Substitutions in an antibody Fv against a Pseudomonas SMI1/KNR4 family protein

A lysine on a surface loop is the landmark of this site on a Pseudomonas SMI1/KNR4 family protein. Each effect below is judged from computed structures and their interface score, with nothing measured in a laboratory.

Target sequence: MQLPDAYVQMLNSADGFSLQNGVILYSSSELVERNKTLEVDKYASAYLAIGDDSGGRSIMLPLAGKGVYLVDQGSMDSDEFKRIGMSLTDWITDGCVI

Starting Fv: VH: EVQLQQSGPELVKPGASVKISCKTSGYTFTDYYMYWVKQSLGKSLEWIGGNDPDDDSVTYKQFFKGKATLTVDKSSSTAYMELRSLTSEDSAVYYCARFDFTRDITEIFWGQGTSVTVSS VL: DIVMTQSQKFMSTSVGDRVSVTCKSSQNVGKFLAWYQQKPGQSPKALIYSASKRYSGVPDHFTGSGSGTDFTLTISNVQSADLAEYFCQQFSSLPLTFGGGTKLEIK

Numbering is sequential along each chain. Binder residues are marked heavy or light, and unmarked residues belong to the target. The lysine, K66, starts out paired with heavy D52. Heavy CDR3 lies against Y47 and Y69, while the light chain covers the A44–A46 loop and reaches D77 and D79.

1. Heavy T30I + light L94S is predicted to bind far worse than the starting design, which remains the running best. Heavy T30 has a backbone hydrogen bond to K66, and light L94 in CDR3 rests on Q2 and L63. The variant cannot be placed reliably. Serine may give up useful nonpolar surface, but the two effects cannot be separated.

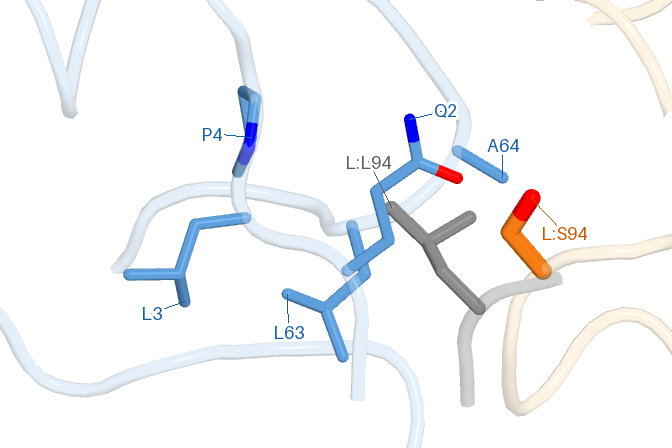
Light L94S near target Q2, L63 and A64, with the old side chain gray, the new one orange and target residues blue. In every panel, a dashed line is a polar contact in that particular model; the discussion ignores those that don't recur across predictions.

2. Heavy D54E + heavy D55T + heavy R103P is superior by the score and becomes the running best. In CDR2, the longer heavy E54 gains a salt bridge to K66 and a hydrogen bond to S87, though it stays near the like-charged D90. Heavy T55 loses the aspartate's hydrogen bond to T89. In CDR3, proline removes a positive charge near R83 and packs on Y47 and Y69, while heavy D104 gains a hydrogen bond to Y69. Better charge matching may contribute.

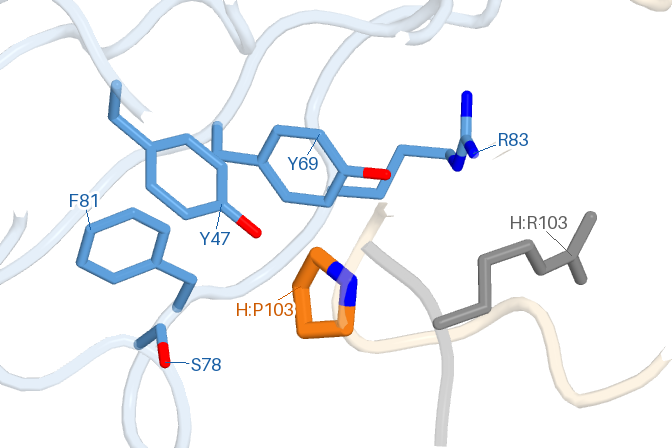
Heavy R103P among target Y47, Y69, F81 and R83.

3. Heavy V58D + heavy P103E + light S92L leaves predicted binding about the same and is not kept. The pose shifts. Light L92 trades a hydrogen bond to S45 for packing on Y43, A44 and M76, plus backbone bonds to S45 and A46. Heavy E103 gives up the tyrosine contacts and approaches the acidic D79, and heavy D58 loses a faint touch on D5. Gains and losses may cancel.

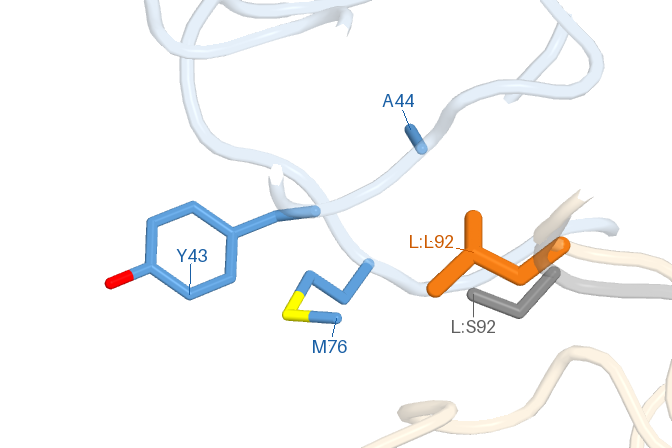
Light S92L beside target Y43, A44 and M76, with the old binder overlaid on the new pose.

4. Heavy P103V + light K31R + light L94N is expected to hurt greatly. No dependable pose remains to show what replaces the packing of heavy P103 on the tyrosines or of light L94 on Q2. In the running best, light K31 in CDR1 pairs with D77 and D79 and hydrogen-bonds to S78. Arginine keeps that charge but changes its geometry.

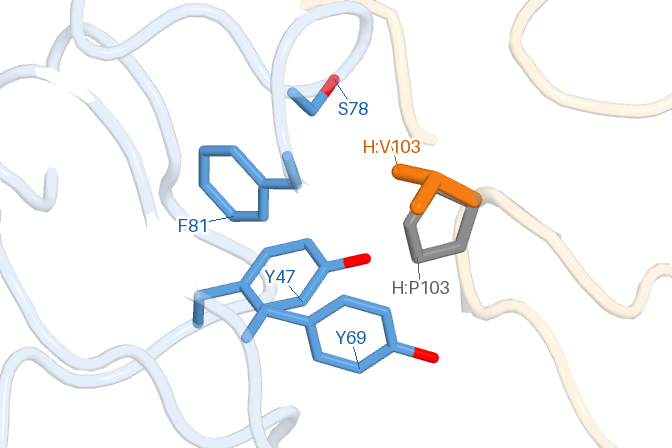
Heavy P103V near target Y47, Y69 and F81.

5. With heavy T55V + heavy D104S + light F32H, predicted binding is much weaker, and the pose is uncertain. Heavy T55 only grazes A6 and T89, but heavy D104 bonds to Y69 and forms a salt bridge with R83, which serine cannot. Light F32 covers A44, A46, Y47 and S78, a patch that may suit a polar histidine less well.

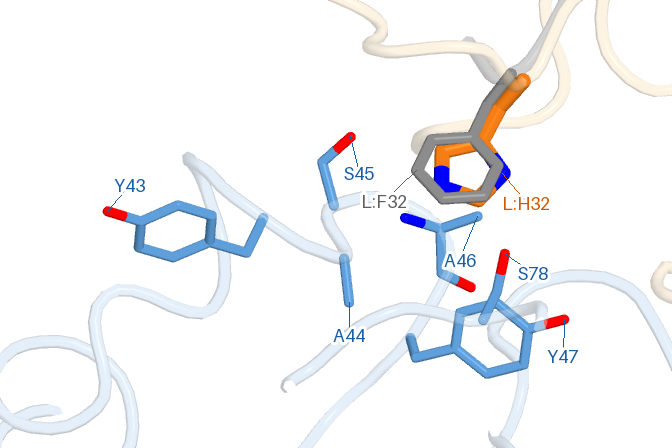
Light F32H at target A44, A46, Y47 and S78, with the variant overlaid on the earlier pose.

6. Heavy S57Q + heavy P103R is inferior by the score. Heavy Q57 in CDR2 lies against D5 just as serine does. The restored heavy R103 finds no lasting partner, and the hydrogen bonds from heavy D104 to Y69 and from the heavy F101 backbone to A64 disappear. Proline's rigid ring may help hold CDR3 in shape.

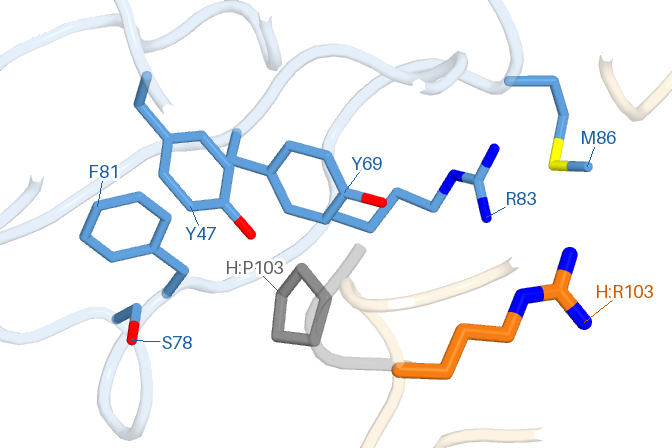
Heavy P103R near target Y47, Y69 and R83.

7. Heavy D100S + heavy D104Q + light V29Y is predicted to weaken binding. Serine loses the contacts of heavy D100 with G65 and the K66 backbone. Neutral heavy Q104 leaves Y69 and R83 to bond with the backbone of D79 and F81. Light Y29 adds a backbone hydrogen bond to S45, apparently too little to compensate.

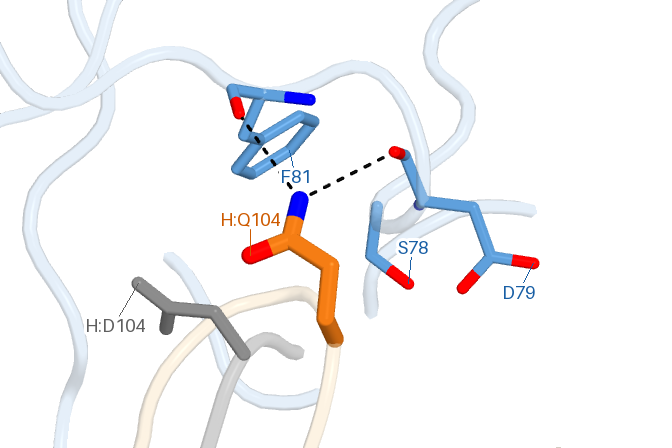
Heavy D104Q by target S78, D79 and F81, with the old binder overlaid on the new pose.

8. Heavy S57Y + heavy D104E + light K31N is predicted to bind worse. Heavy Y57 still rests on D5. Heavy E104 keeps the R83 salt bridge but loses Y69, suggesting that length matters as well as charge. Uncharged light N31 gives up both salt bridges and the bond to S78, another plausible cost.

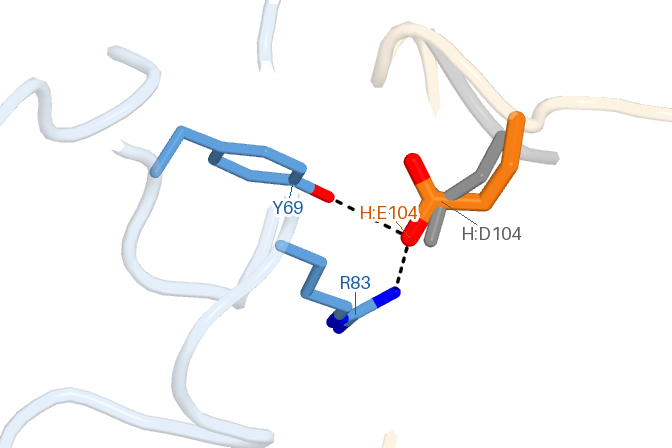
Heavy D104E beside target Y69 and R83.

9. Heavy D52T + heavy D100H is far inferior by the score and yields no trustworthy pose. Both aspartates hold K66, heavy D52 by a salt bridge and heavy D100 through the lysine's backbone. Threonine cannot supply the charge, and histidine's ring may fit poorly against G65.

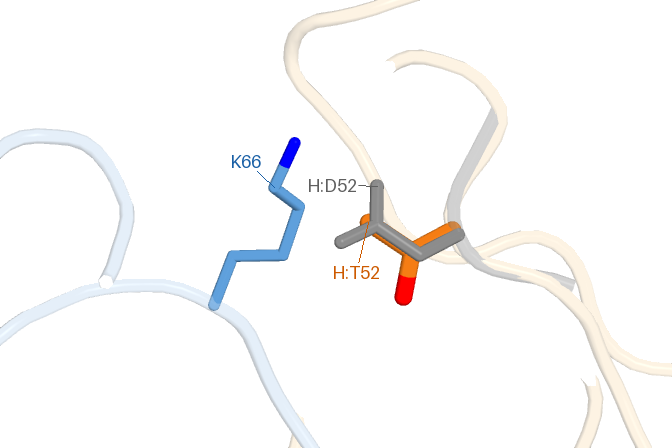
Heavy D52T at target K66, with the variant overlaid on the earlier pose.

10. Heavy F99M + heavy D100Q + light F91Y is predicted to strengthen binding and becomes the running best. Heavy Q100 keeps the contacts with G65 and the K66 backbone, so these need no negative charge. Light Y91 sits on A46 as before, and neither residue at heavy 99 steadily touches the target. Light F32 gains packing on S45, but the contacts explain little of the improvement.

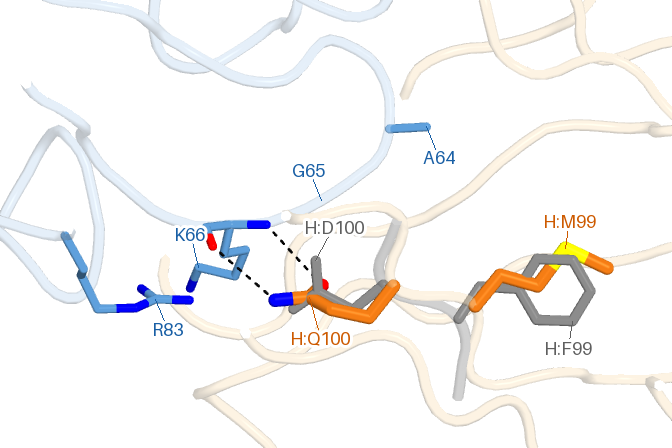
Heavy D100Q and F99M near target A64, G65 and K66.

11. Heavy Y33T + heavy S57A is expected to help and is carried forward. In CDR1, threonine only brushes G65 and K66, where tyrosine packs against them, while heavy A57 keeps the contact with D5. Two backbone hydrogen bonds are lost, but heavy Q100 now bonds to Y69, heavy T102 packs on Y47 and heavy P103 on D79. Smaller side chains may let CDR3 seat better.

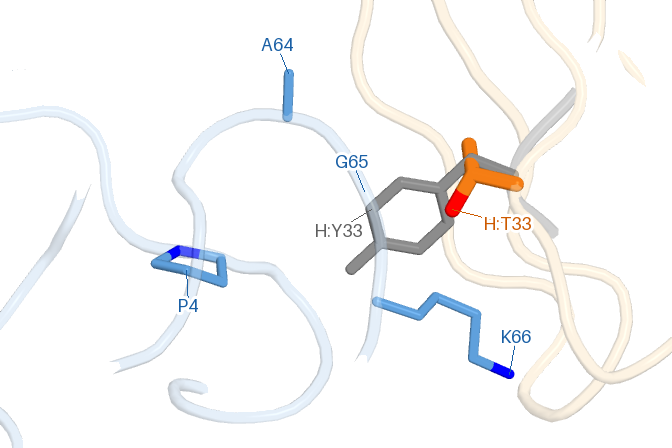
Heavy Y33T facing target A64, G65 and K66.

12. Predicted binding is much weaker for heavy Y35W + light F32L + light S93A, whose placement is unresolved. Heavy Y35 packs on A64 and hydrogen-bonds to the G65 backbone, and tryptophan is bulkier and lacks its hydroxyl. Leucine removes the flat ring that light F32 spreads over Y43, A44, A46 and S78. Light S93 has no regular contact to lose.

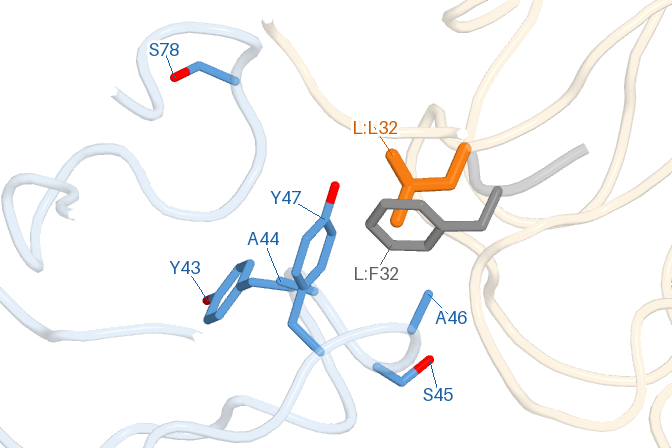
Light F32L against target Y43, A44, A46 and S78.

13. Heavy Y32R + light L94G is predicted to bind far worse. Heavy Y32 in CDR1 scarcely meets K66, and arginine brings a positive charge near R83. Glycine removes the packing of light L94 on Q2. Repulsion and a looser light CDR3 are both possible causes.

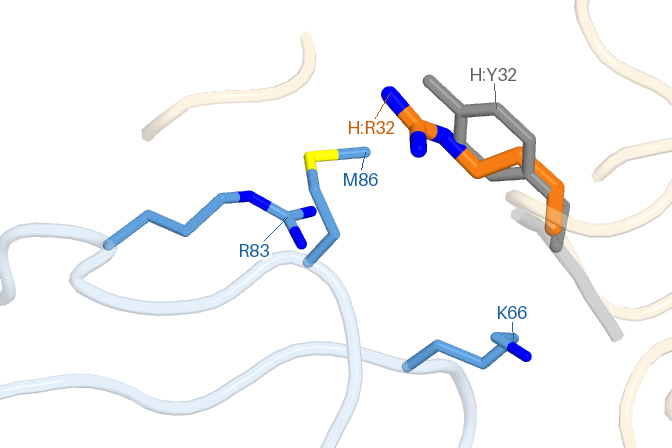
Heavy Y32R near target K66, R83 and M86.

14. Heavy D31F + heavy I105E + light V29R is superior by the score and takes over as the running best. Heavy F31 extends packing from M86 to D90, and heavy E105 turns a glancing contact with R83 into a salt bridge. Light R29, like valine, only skims S45. Hydrogen bonds from heavy T30 to K66 and light S92 to S45 are lost, though light S92 now packs on S45 and A46. The heavy substitutions offer the likelier explanation.

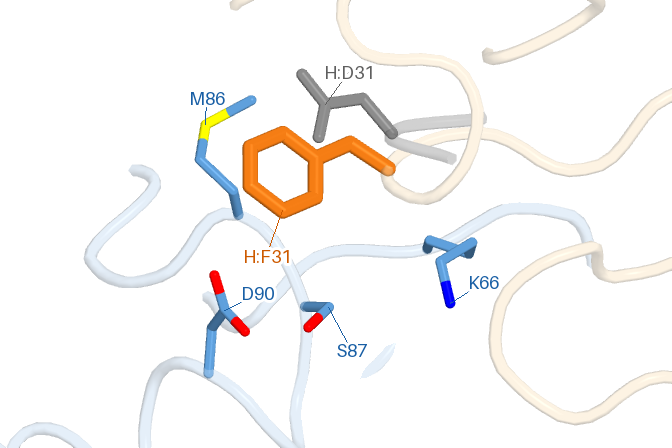
Heavy D31F beside target M86, S87 and D90.

15. Heavy Y35R + heavy E54N + light S92N is predicted to weaken binding sharply, leaving no credible pose. Arginine replaces the heavy Y35 hydroxyl that bonds to G65, neutral heavy N54 cannot form the salt bridge to K66, and light N92 enlarges a residue lying against S45 and A46. Size alone is an unlikely problem at light 92, since variant 3 accommodates leucine.

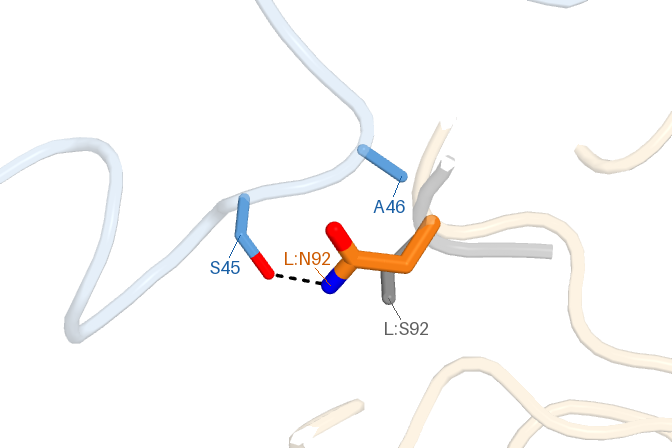
Light S92N next to target S45 and A46.

16. Heavy Y32L + light L94Y is far inferior by the score. Both new residues add contact: heavy L32 packs on K66, and light Y94 packs on Q2 and L63 and bonds to the L63 backbone. However, heavy Y35 loses its bond to G65, heavy Q100 loses Y69, and heavy D52 no longer packs on K66 and lies near the acidic D5. Gains at the edge may disturb the center.

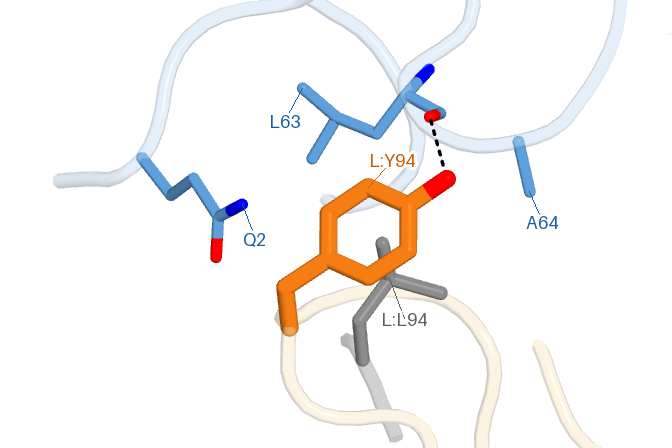
Light L94Y among target Q2, L63 and A64.

17. Heavy Y32F + heavy Y35E + light F32I is expected to hurt badly. Heavy F32 keeps the tyrosine's faint contacts, but heavy E35 loses the bond to G65. Light I32 touches only A46, where phenylalanine spans A44 through Y47 and S78. Light K31 also loses its salt bridge to D79, and light Y91 leaves A46, suggesting that the ring supports its neighbors.

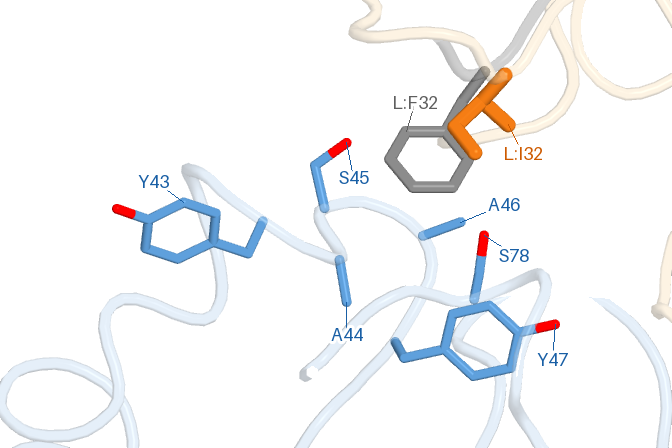
Light F32I over target A44, S45, A46, Y47 and S78.

The best design overall is variant 14, which also carries the substitutions of variants 2, 10 and 11. It is predicted to bind far better than the start, with a confidently modelled interface.

Final Fv: VH: EVQLQQSGPELVKPGASVKISCKTSGYTFTFYTMYWVKQSLGKSLEWIGGNDPETDAVTYKQFFKGKATLTVDKSSSTAYMELRSLTSEDSAVYYCARMQFTPDETEIFWGQGTSVTVSS VL: DIVMTQSQKFMSTSVGDRVSVTCKSSQNRGKFLAWYQQKPGQSPKALIYSASKRYSGVPDHFTGSGSGTDFTLTISNVQSADLAEYFCQQYSSLPLTFGGGTKLEIK

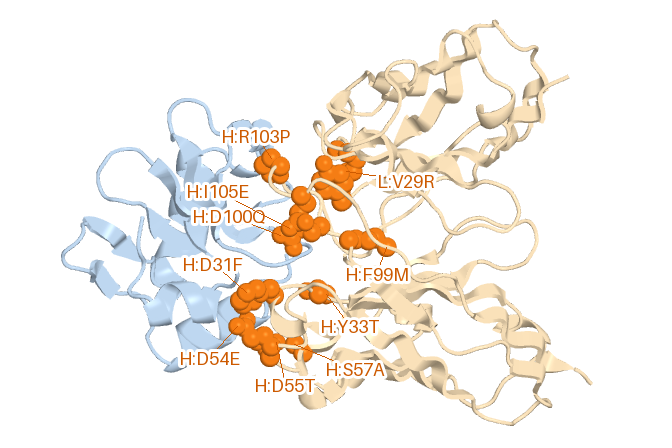
The final complex, with the target pale blue, the binder pale orange and side chains that differ from the start as orange spheres.

Every variant combines substitutions, so each positional preference is an inference. The predictions favor acids facing the target's basic residues: heavy D52 and E54 at K66, and heavy D104 and E105 at R83. Conversely, light K31 supplies a lysine for D77 and D79. Heavy Y35 and Q100 offer hydrogen bonds to the backbone of G65 and K66, while heavy Q100, T102 and D104 bond to Y69. Packing comes from aromatic light F32 and Y91 on the A44–A46 loop, heavy F31 on M86, and compact heavy P103 on D79 and F81. Small side chains appear to suit heavy 33 and 57.

The predictions disfavor positive charge near R83, removing the salt-bridge partners of K66, R83 or D77 and D79, and replacing heavy Y35 or light F32. They also favor keeping heavy Y32 and light L94: every variant that changes either fares far worse, although their sparse contacts do not explain why.